Designing a minibinder for an Asgard TrmB domain

The site posed a problem of mixed chemistry. On a largely helical surface, flexible, positively charged lysines and arginines lay among tyrosines and small residues, so a binder had to accommodate the charges while fitting against the uneven surface between them. The target was the TrmB N-terminal domain-containing protein, a transcription regulator from the Asgard group. The structures and effects described here came from modelling and remain predictions, untested by experiment.

Target sequence: MSKKSKIIFEAEKIKSEMTLEEIVAVIATGDRNSPEYGLTLMILKSLVTGNRSISKNEMYDMFMRNREHISKASFYRILNRLIDRGMVVFDEERQIYAPSVIFSNSLQKLAIAWESLALWL

Starting binder, a helical protein of 94 residues: GKITLKELKEKLDKLLDVAGPDGGDAFSYIKNQFGDQIDEVLDAAEAEEEEEEEEEEEAEELLSEEDLEAISETLDEMIKELKEEKKRKALLAQ

At the start, binder L16 and F27 lay against the target stretch from K72 to N80, while binder carboxylates paired with target K3, K4, K56, K72 and R77. Each mutant was built on and compared with the template, meaning the best design up to that point. All mutations were in the binder.

Mutant 1. D17->Q with G23->R was predicted to diminish binding sharply. D17 had formed a salt bridge with target K72, and G23 had just grazed target Y76. The mutant could not be placed reliably on the target. Removing an acid and adding a bulky cation near a basic surface could each have contributed.

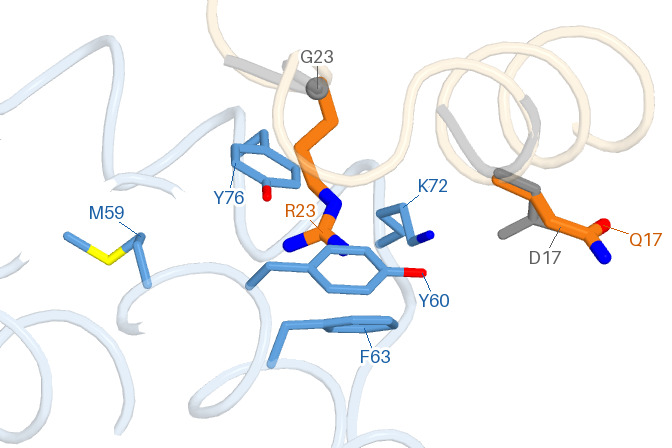
D17->Q and G23->R laid onto the earlier design's pose near target Y60, K72 and Y76, with old side chains gray, new ones orange and target residues blue. Throughout, dashed lines are the polar contacts of just the one model drawn; some don't hold up in repeat predictions, and the text doesn't count them.

Mutant 2. With L42->V and D43->E, predicted affinity rose, and this became the template. L42 had touched only target R77, whereas the shorter valine also met A73 and S74. E43 kept the salt bridge to target R77 and lay along its side chain, giving up target K3. Binder K9 gained a hydrogen bond to target S71, and binder D39 lost its bonds to R77. The helix probably seated better, though neither mutation was tested alone.

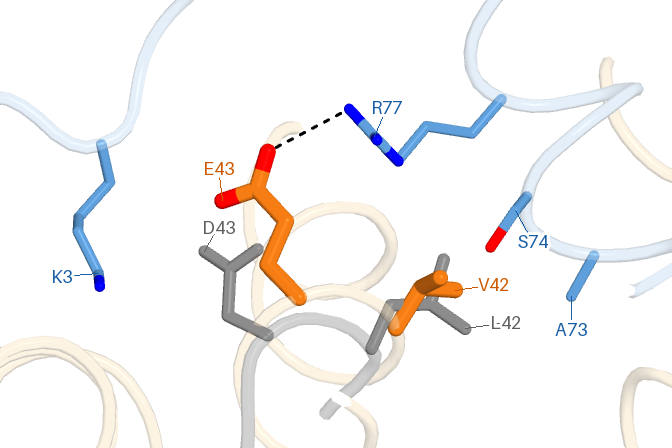
L42->V and D43->E beside target K3, A73, S74 and R77.

Mutant 3. D13->F and D36->E produced a large fall in predicted affinity. D13 had hydrogen-bonded to the backbone of target A73, while D36 had no lasting contact in this template. No dependable binding mode emerged. Phenylalanine cannot make that bond and may have crowded the target backbone, but a role for E36 could not be excluded.

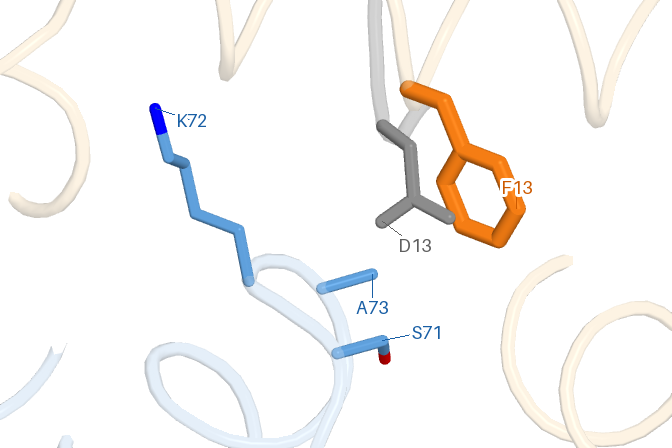
D13->F beside target S71, K72 and A73.

Mutant 4. Predicted affinity fell steeply for F27->Q with L62->Q. The F27 ring had rested against target Y76, R77 and N80, whereas L62 made no regular contact. The mutant's position on the target was uncertain. Losing a broad nonpolar face was the likelier cause, although a polar residue at 62 might also have unsettled the binder's fold.

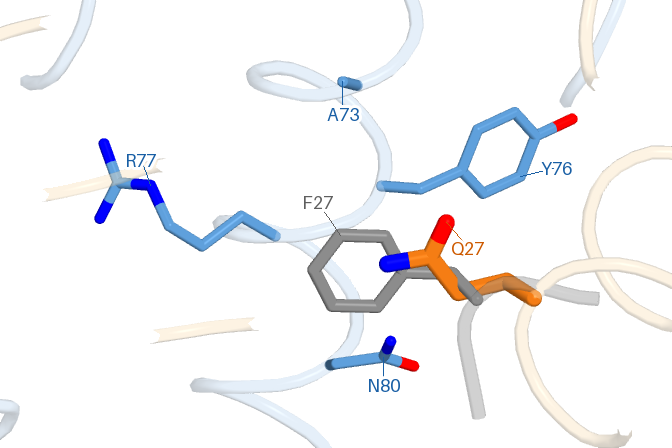
F27->Q among target A73, Y76, R77 and N80.

Mutant 5. G23->S and F27->Y were predicted to boost binding, and both were carried forward. Serine turned the glancing contact with target Y76 into real packing, and tyrosine preserved the ring's contacts with target Y76, R77 and N80. Binder E43 also reached target K4. Serine plausibly filled a small gap, while a ring bearing a hydroxyl may have suited its partly polar neighbours.

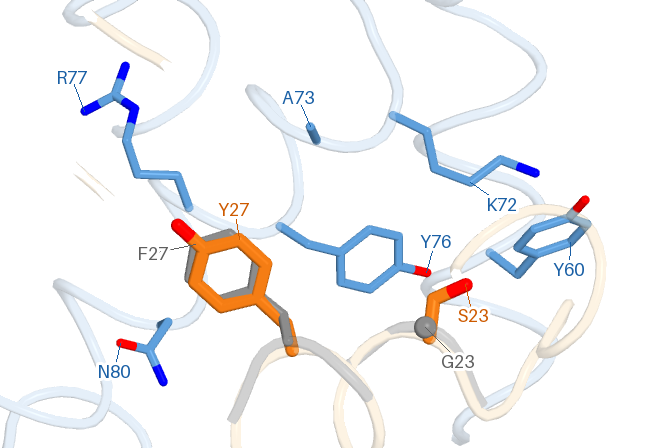
G23->S and F27->Y near target K72, Y76, R77 and N80.

Mutant 6. The pair L5->A and N32->K lowered predicted affinity. Neither position held the target before or after. Elsewhere, binder K9 gained contact with target A73 and binder E46 paired with target R77, so the contacts did not explain the decline. Weaker internal packing or the added positive charge might have been responsible.

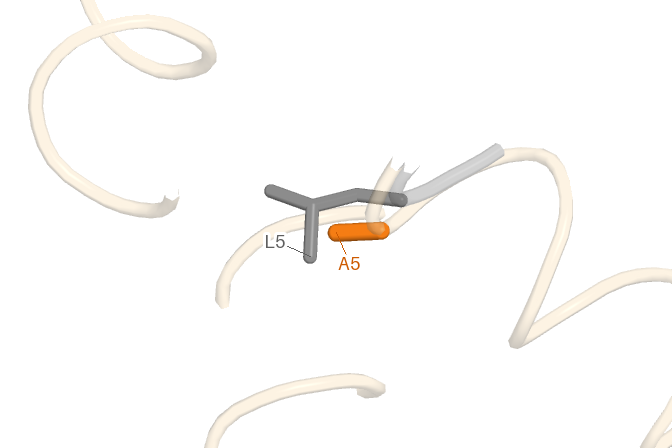
L5->A, with no target residue close enough to be drawn.

Mutant 7. E52->A with E55->R was predicted to diminish binding. The glutamates had only brushed the target's N-terminus, at M1, S2 and K4. A52 made no lasting contact, while R55 settled against target K4, which binder E43 no longer touched. Binder E46 gained a hydrogen bond to target S71. Trading two acids for an alanine and a cation probably weakened the attraction to this lysine-rich segment.

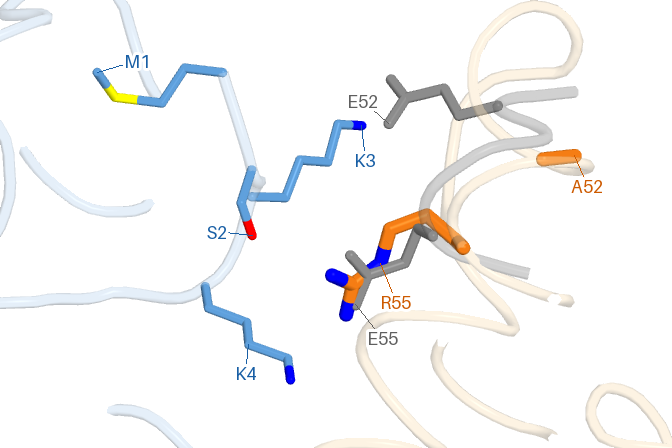
E52->A and E55->R near target M1, S2, K3 and K4.

Mutant 8. Predicted affinity dropped heavily with D22->E and Y27->Q. E22 retained the salt bridge to target K56 and added packing, but Q27 kept only target Y76, losing R77 and N80. Binder K31 also lost its hydrogen bond to target N80, K9 its bond to target S71, and P21 its contact with target K56. Glutamine at 27 had now featured in two large declines with different partners, suggesting that the ring mattered.

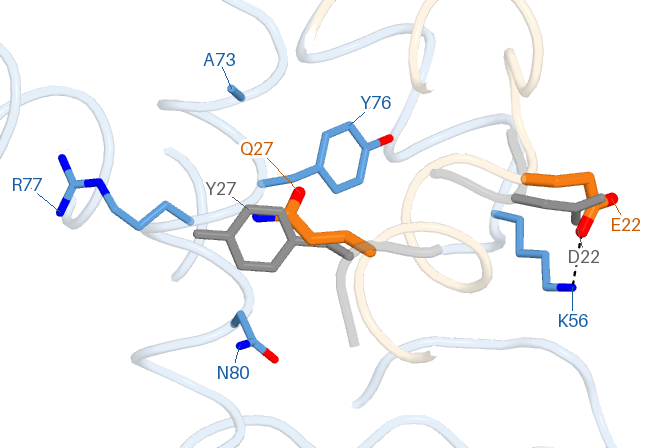
D22->E and Y27->Q with target K56, Y76, R77 and N80.

Mutant 9. Combining K9->E and Y27->M made predicted affinity fall. E9 lost the lysine's hydrogen bond to target S71 and only skimmed the surface. M27 kept the tyrosine's partners and added target A73, yet binder L16 slipped off target Y76 and binder V42 off target S74. A flexible chain may have supported the surrounding interface less well than a ring, though the lost hydrogen bond offered another explanation.

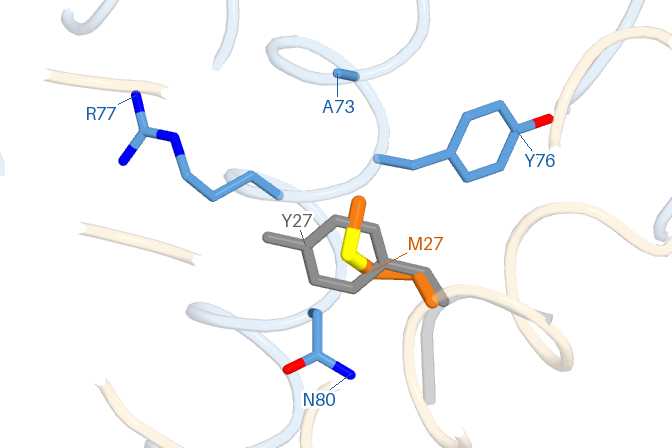
Y27->M among target A73, Y76, R77 and N80.

Mutant 10. E40->M and E52->Q left predicted affinity essentially unchanged, and the template stayed. E40's salt bridge to target K4 disappeared, as did E52's faint contact with target M1, while binder E46 gained a hydrogen bond to target S71. These peripheral interactions apparently contributed little, or their loss was offset.

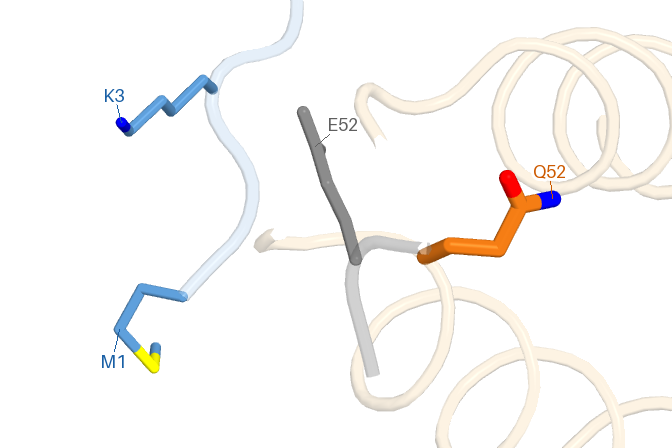
E52->Q near target M1 and K3.

Mutant 11. Binding was predicted to diminish with Y27->H and E43->M. The smaller histidine ring kept target Y76 and N80 but lost R77. Methionine still lay against target K4 and R77, but could not replace the glutamate's salt bridges to target R77 and R81. Both mutations thus loosened the hold on the same arginine, a plausible shared cause.

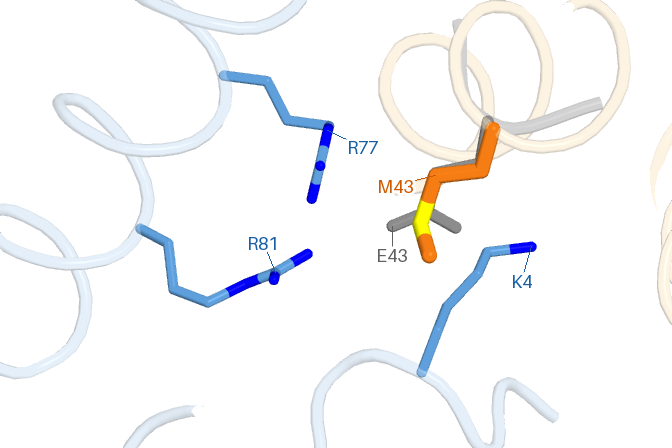
E43->M beside target K4, R77 and R81.

Mutant 12. D25->E together with E56->A raised predicted affinity, giving a new template. E25 maintained the aspartate's salt bridge to target K56 and, being one methylene longer, also packed against target F90. Binder position 56 had no lasting contact in either form. The added packing was the visible gain, although alanine could have helped by stabilizing its helix.

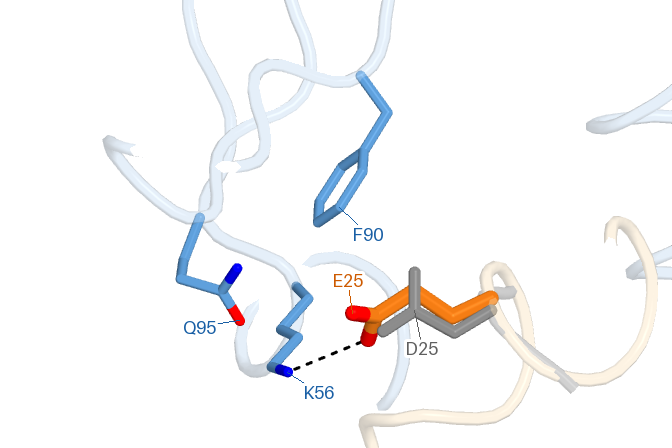
D25->E near target K56, F90 and Q95.

Mutant 13. Predicted affinity rose with E46->Y and E51->G, and both entered the template. Position 46 exchanged a hydrogen bond to target S74 for ring packing against target S71 and A73, while loop position 51 stayed clear of the target. The binder's first helix rearranged its contacts: L16 gained a backbone hydrogen bond to target K72, K9 lost target S71, and L12 and D13 lost target A73. Covering these small residues with a ring seemingly outweighed the losses, though the glycine may have contributed.

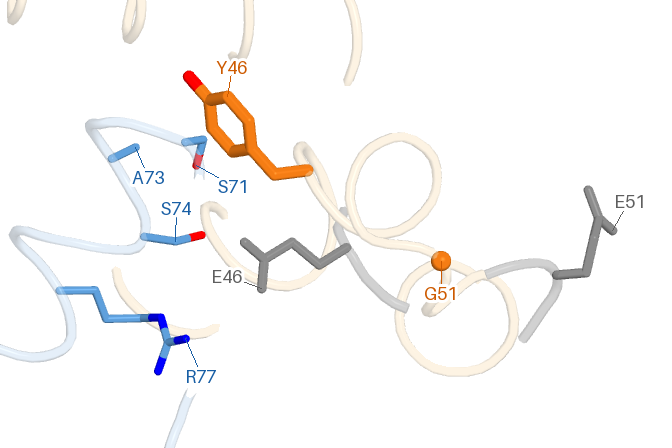
E46->Y beside target S71, A73, S74 and R77.

Mutant 14. For E25->K with V42->A, predicted affinity fell. K25 still touched target F90, but had exchanged the salt bridge to target K56 for one to target E92. A42 retained target A73 and no longer reached R77, and binder L16 lost its hydrogen bond to target K72. The new charge pair evidently failed to compensate, and alanine was probably too small for its space.

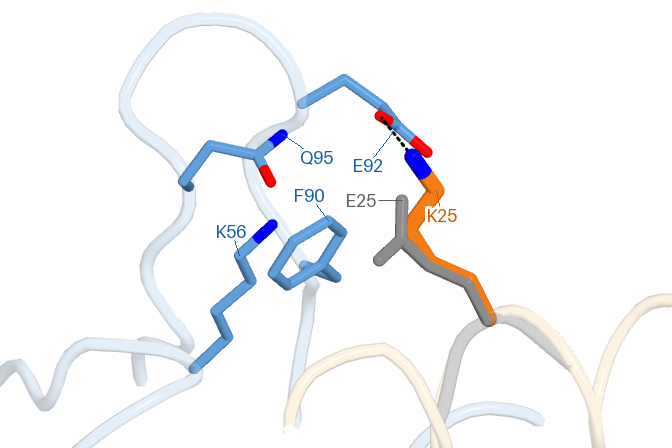
E25->K among target K56, F90, E92 and Q95.

Mutant 15. Y46->M and E55->F were predicted to diminish binding. Methionine gave up the ring's packing on target S71 and A73 and merely grazed S74 and R77. Position 55 traded a faint contact with target K3 for one with M1. Binder K9, L12 and D13 recovered their earlier contacts, and L16 lost its hydrogen bond. This reversal supported the idea that Y46 had driven the rearrangement in mutant 13.

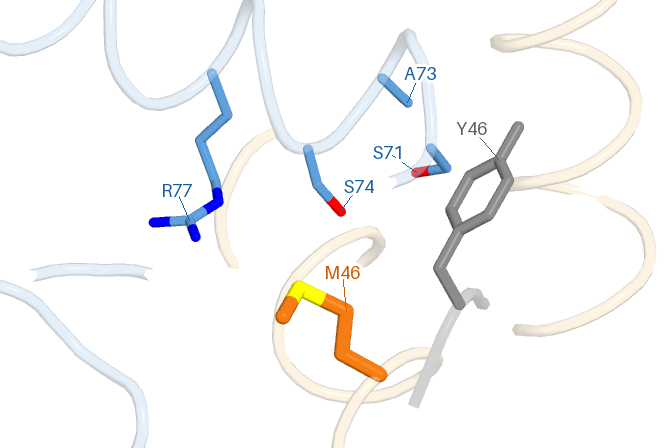
Y46->M beside target S71, A73, S74 and R77.

Mutant 16. A fall in predicted affinity followed S23->R and E58->K. Serine had touched only target Y76, whereas arginine also reached Y60 and K72. Position 58 made no lasting contact either way. Binder D13 gained a salt bridge to target K72, but L16 lost its bond to that residue. As in mutant 1, a large cation near this lysine may have been unfavourable, and K58 added further positive charge.

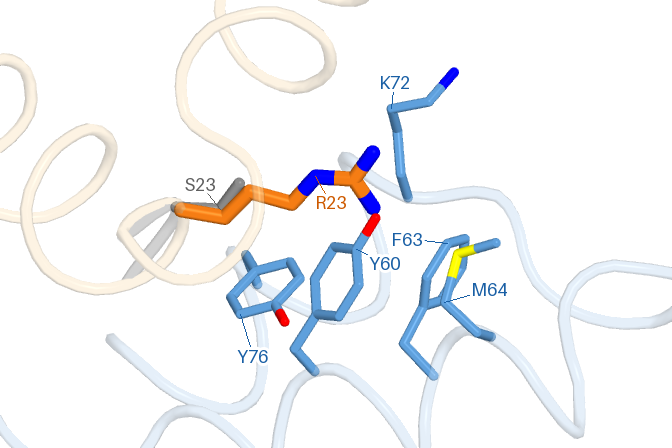
S23->R near target Y60, F63, K72 and Y76.

Mutant 17. L16->F with E49->Q made no appreciable difference to predicted affinity, and neither was retained. F16 reproduced the leucine's packing on target K72 and A73 and its backbone hydrogen bond to K72. Q49, like the glutamate, only brushed target S71. Position 16 appeared to tolerate a larger hydrophobe without profiting from it.

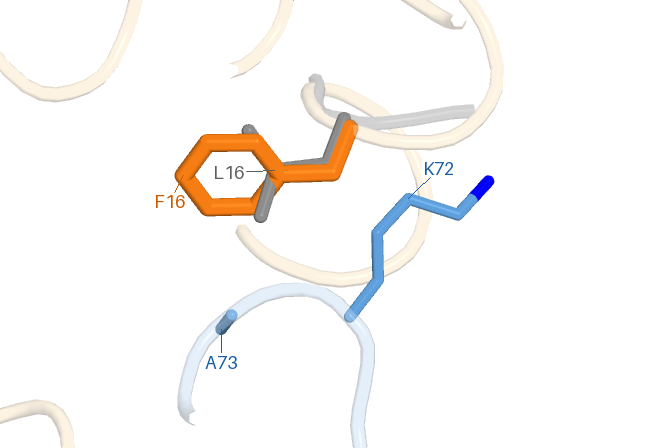
L16->F against target K72 and A73.

Mutant 18. S23->P and V42->T were predicted to diminish binding greatly. Proline added target Y60 and K72 to the contact with Y76, and threonine kept valine's partners, target A73 and R77. However, binder P21 lost target Y60, E25 its salt bridge to target K56, and S28 its hydrogen bond to target N80. These losses clustered around the binder's second helix, suggesting that proline had displaced it, although threonine's hydroxyl may also have been costly in a packed position.

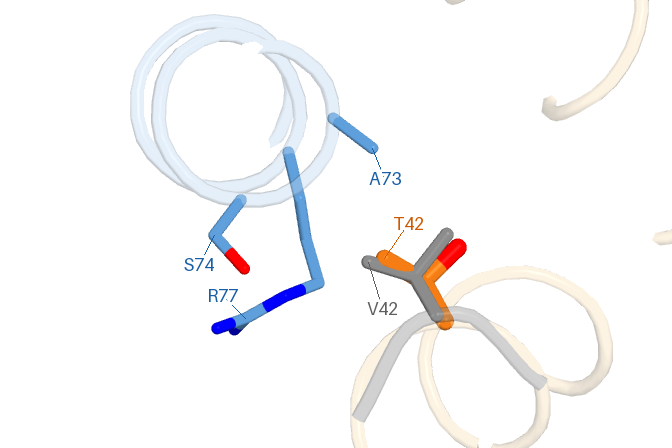
V42->T beside target A73, S74 and R77.

The best design overall was mutant 13, with a confidently modelled interface and a predicted affinity far above that of the start. It carried G23->S, D25->E, F27->Y, L42->V, D43->E, E46->Y, E51->G and E56->A.

Final binder: GKITLKELKEKLDKLLDVAGPDSGEAYSYIKNQFGDQIDEVVEAAYAEEEGEEEEAEEAEELLSEEDLEAISETLDEMIKELKEEKKRKALLAQ

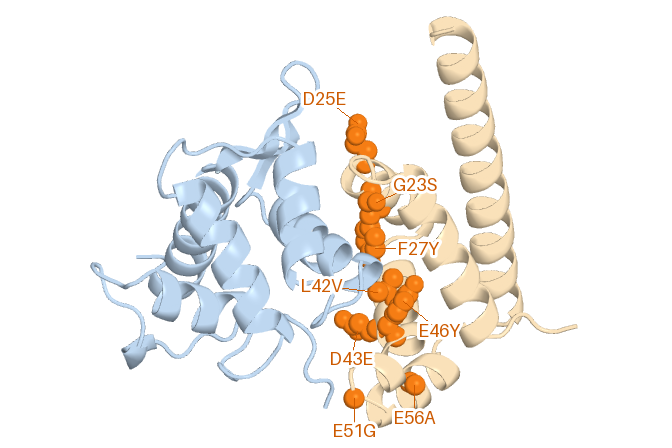
The whole final complex, with the target pale blue, the binder pale orange and side chains that differ from the start shown as orange spheres.

For this target, the predictions favored a nonpolar centre bordered by acids, with the caveat that mutations always came in pairs. The centre called for a six-membered aromatic ring at binder position 27, against target Y76, R77 and N80, and tyrosine at 46, over target S71 and A73. Valine suited position 42, leucine or phenylalanine suited 16, and a small serine suited 23. Around them, binder D17 paired with target K72, D22 and E25 with target K56, E43 with target R77, and D39 with target R81. Binder K31 supplied a complementary positive charge for target D84.

The predictions disfavored designs that replaced either central ring with a smaller or more flexible side chain, put arginine or proline at 23, put alanine or threonine at 42, or removed the acids at 17, 25 or 43. Added positive charge repeatedly accompanied weaker predicted binding, and touching more target residues was no assurance of a gain when established contacts were disturbed.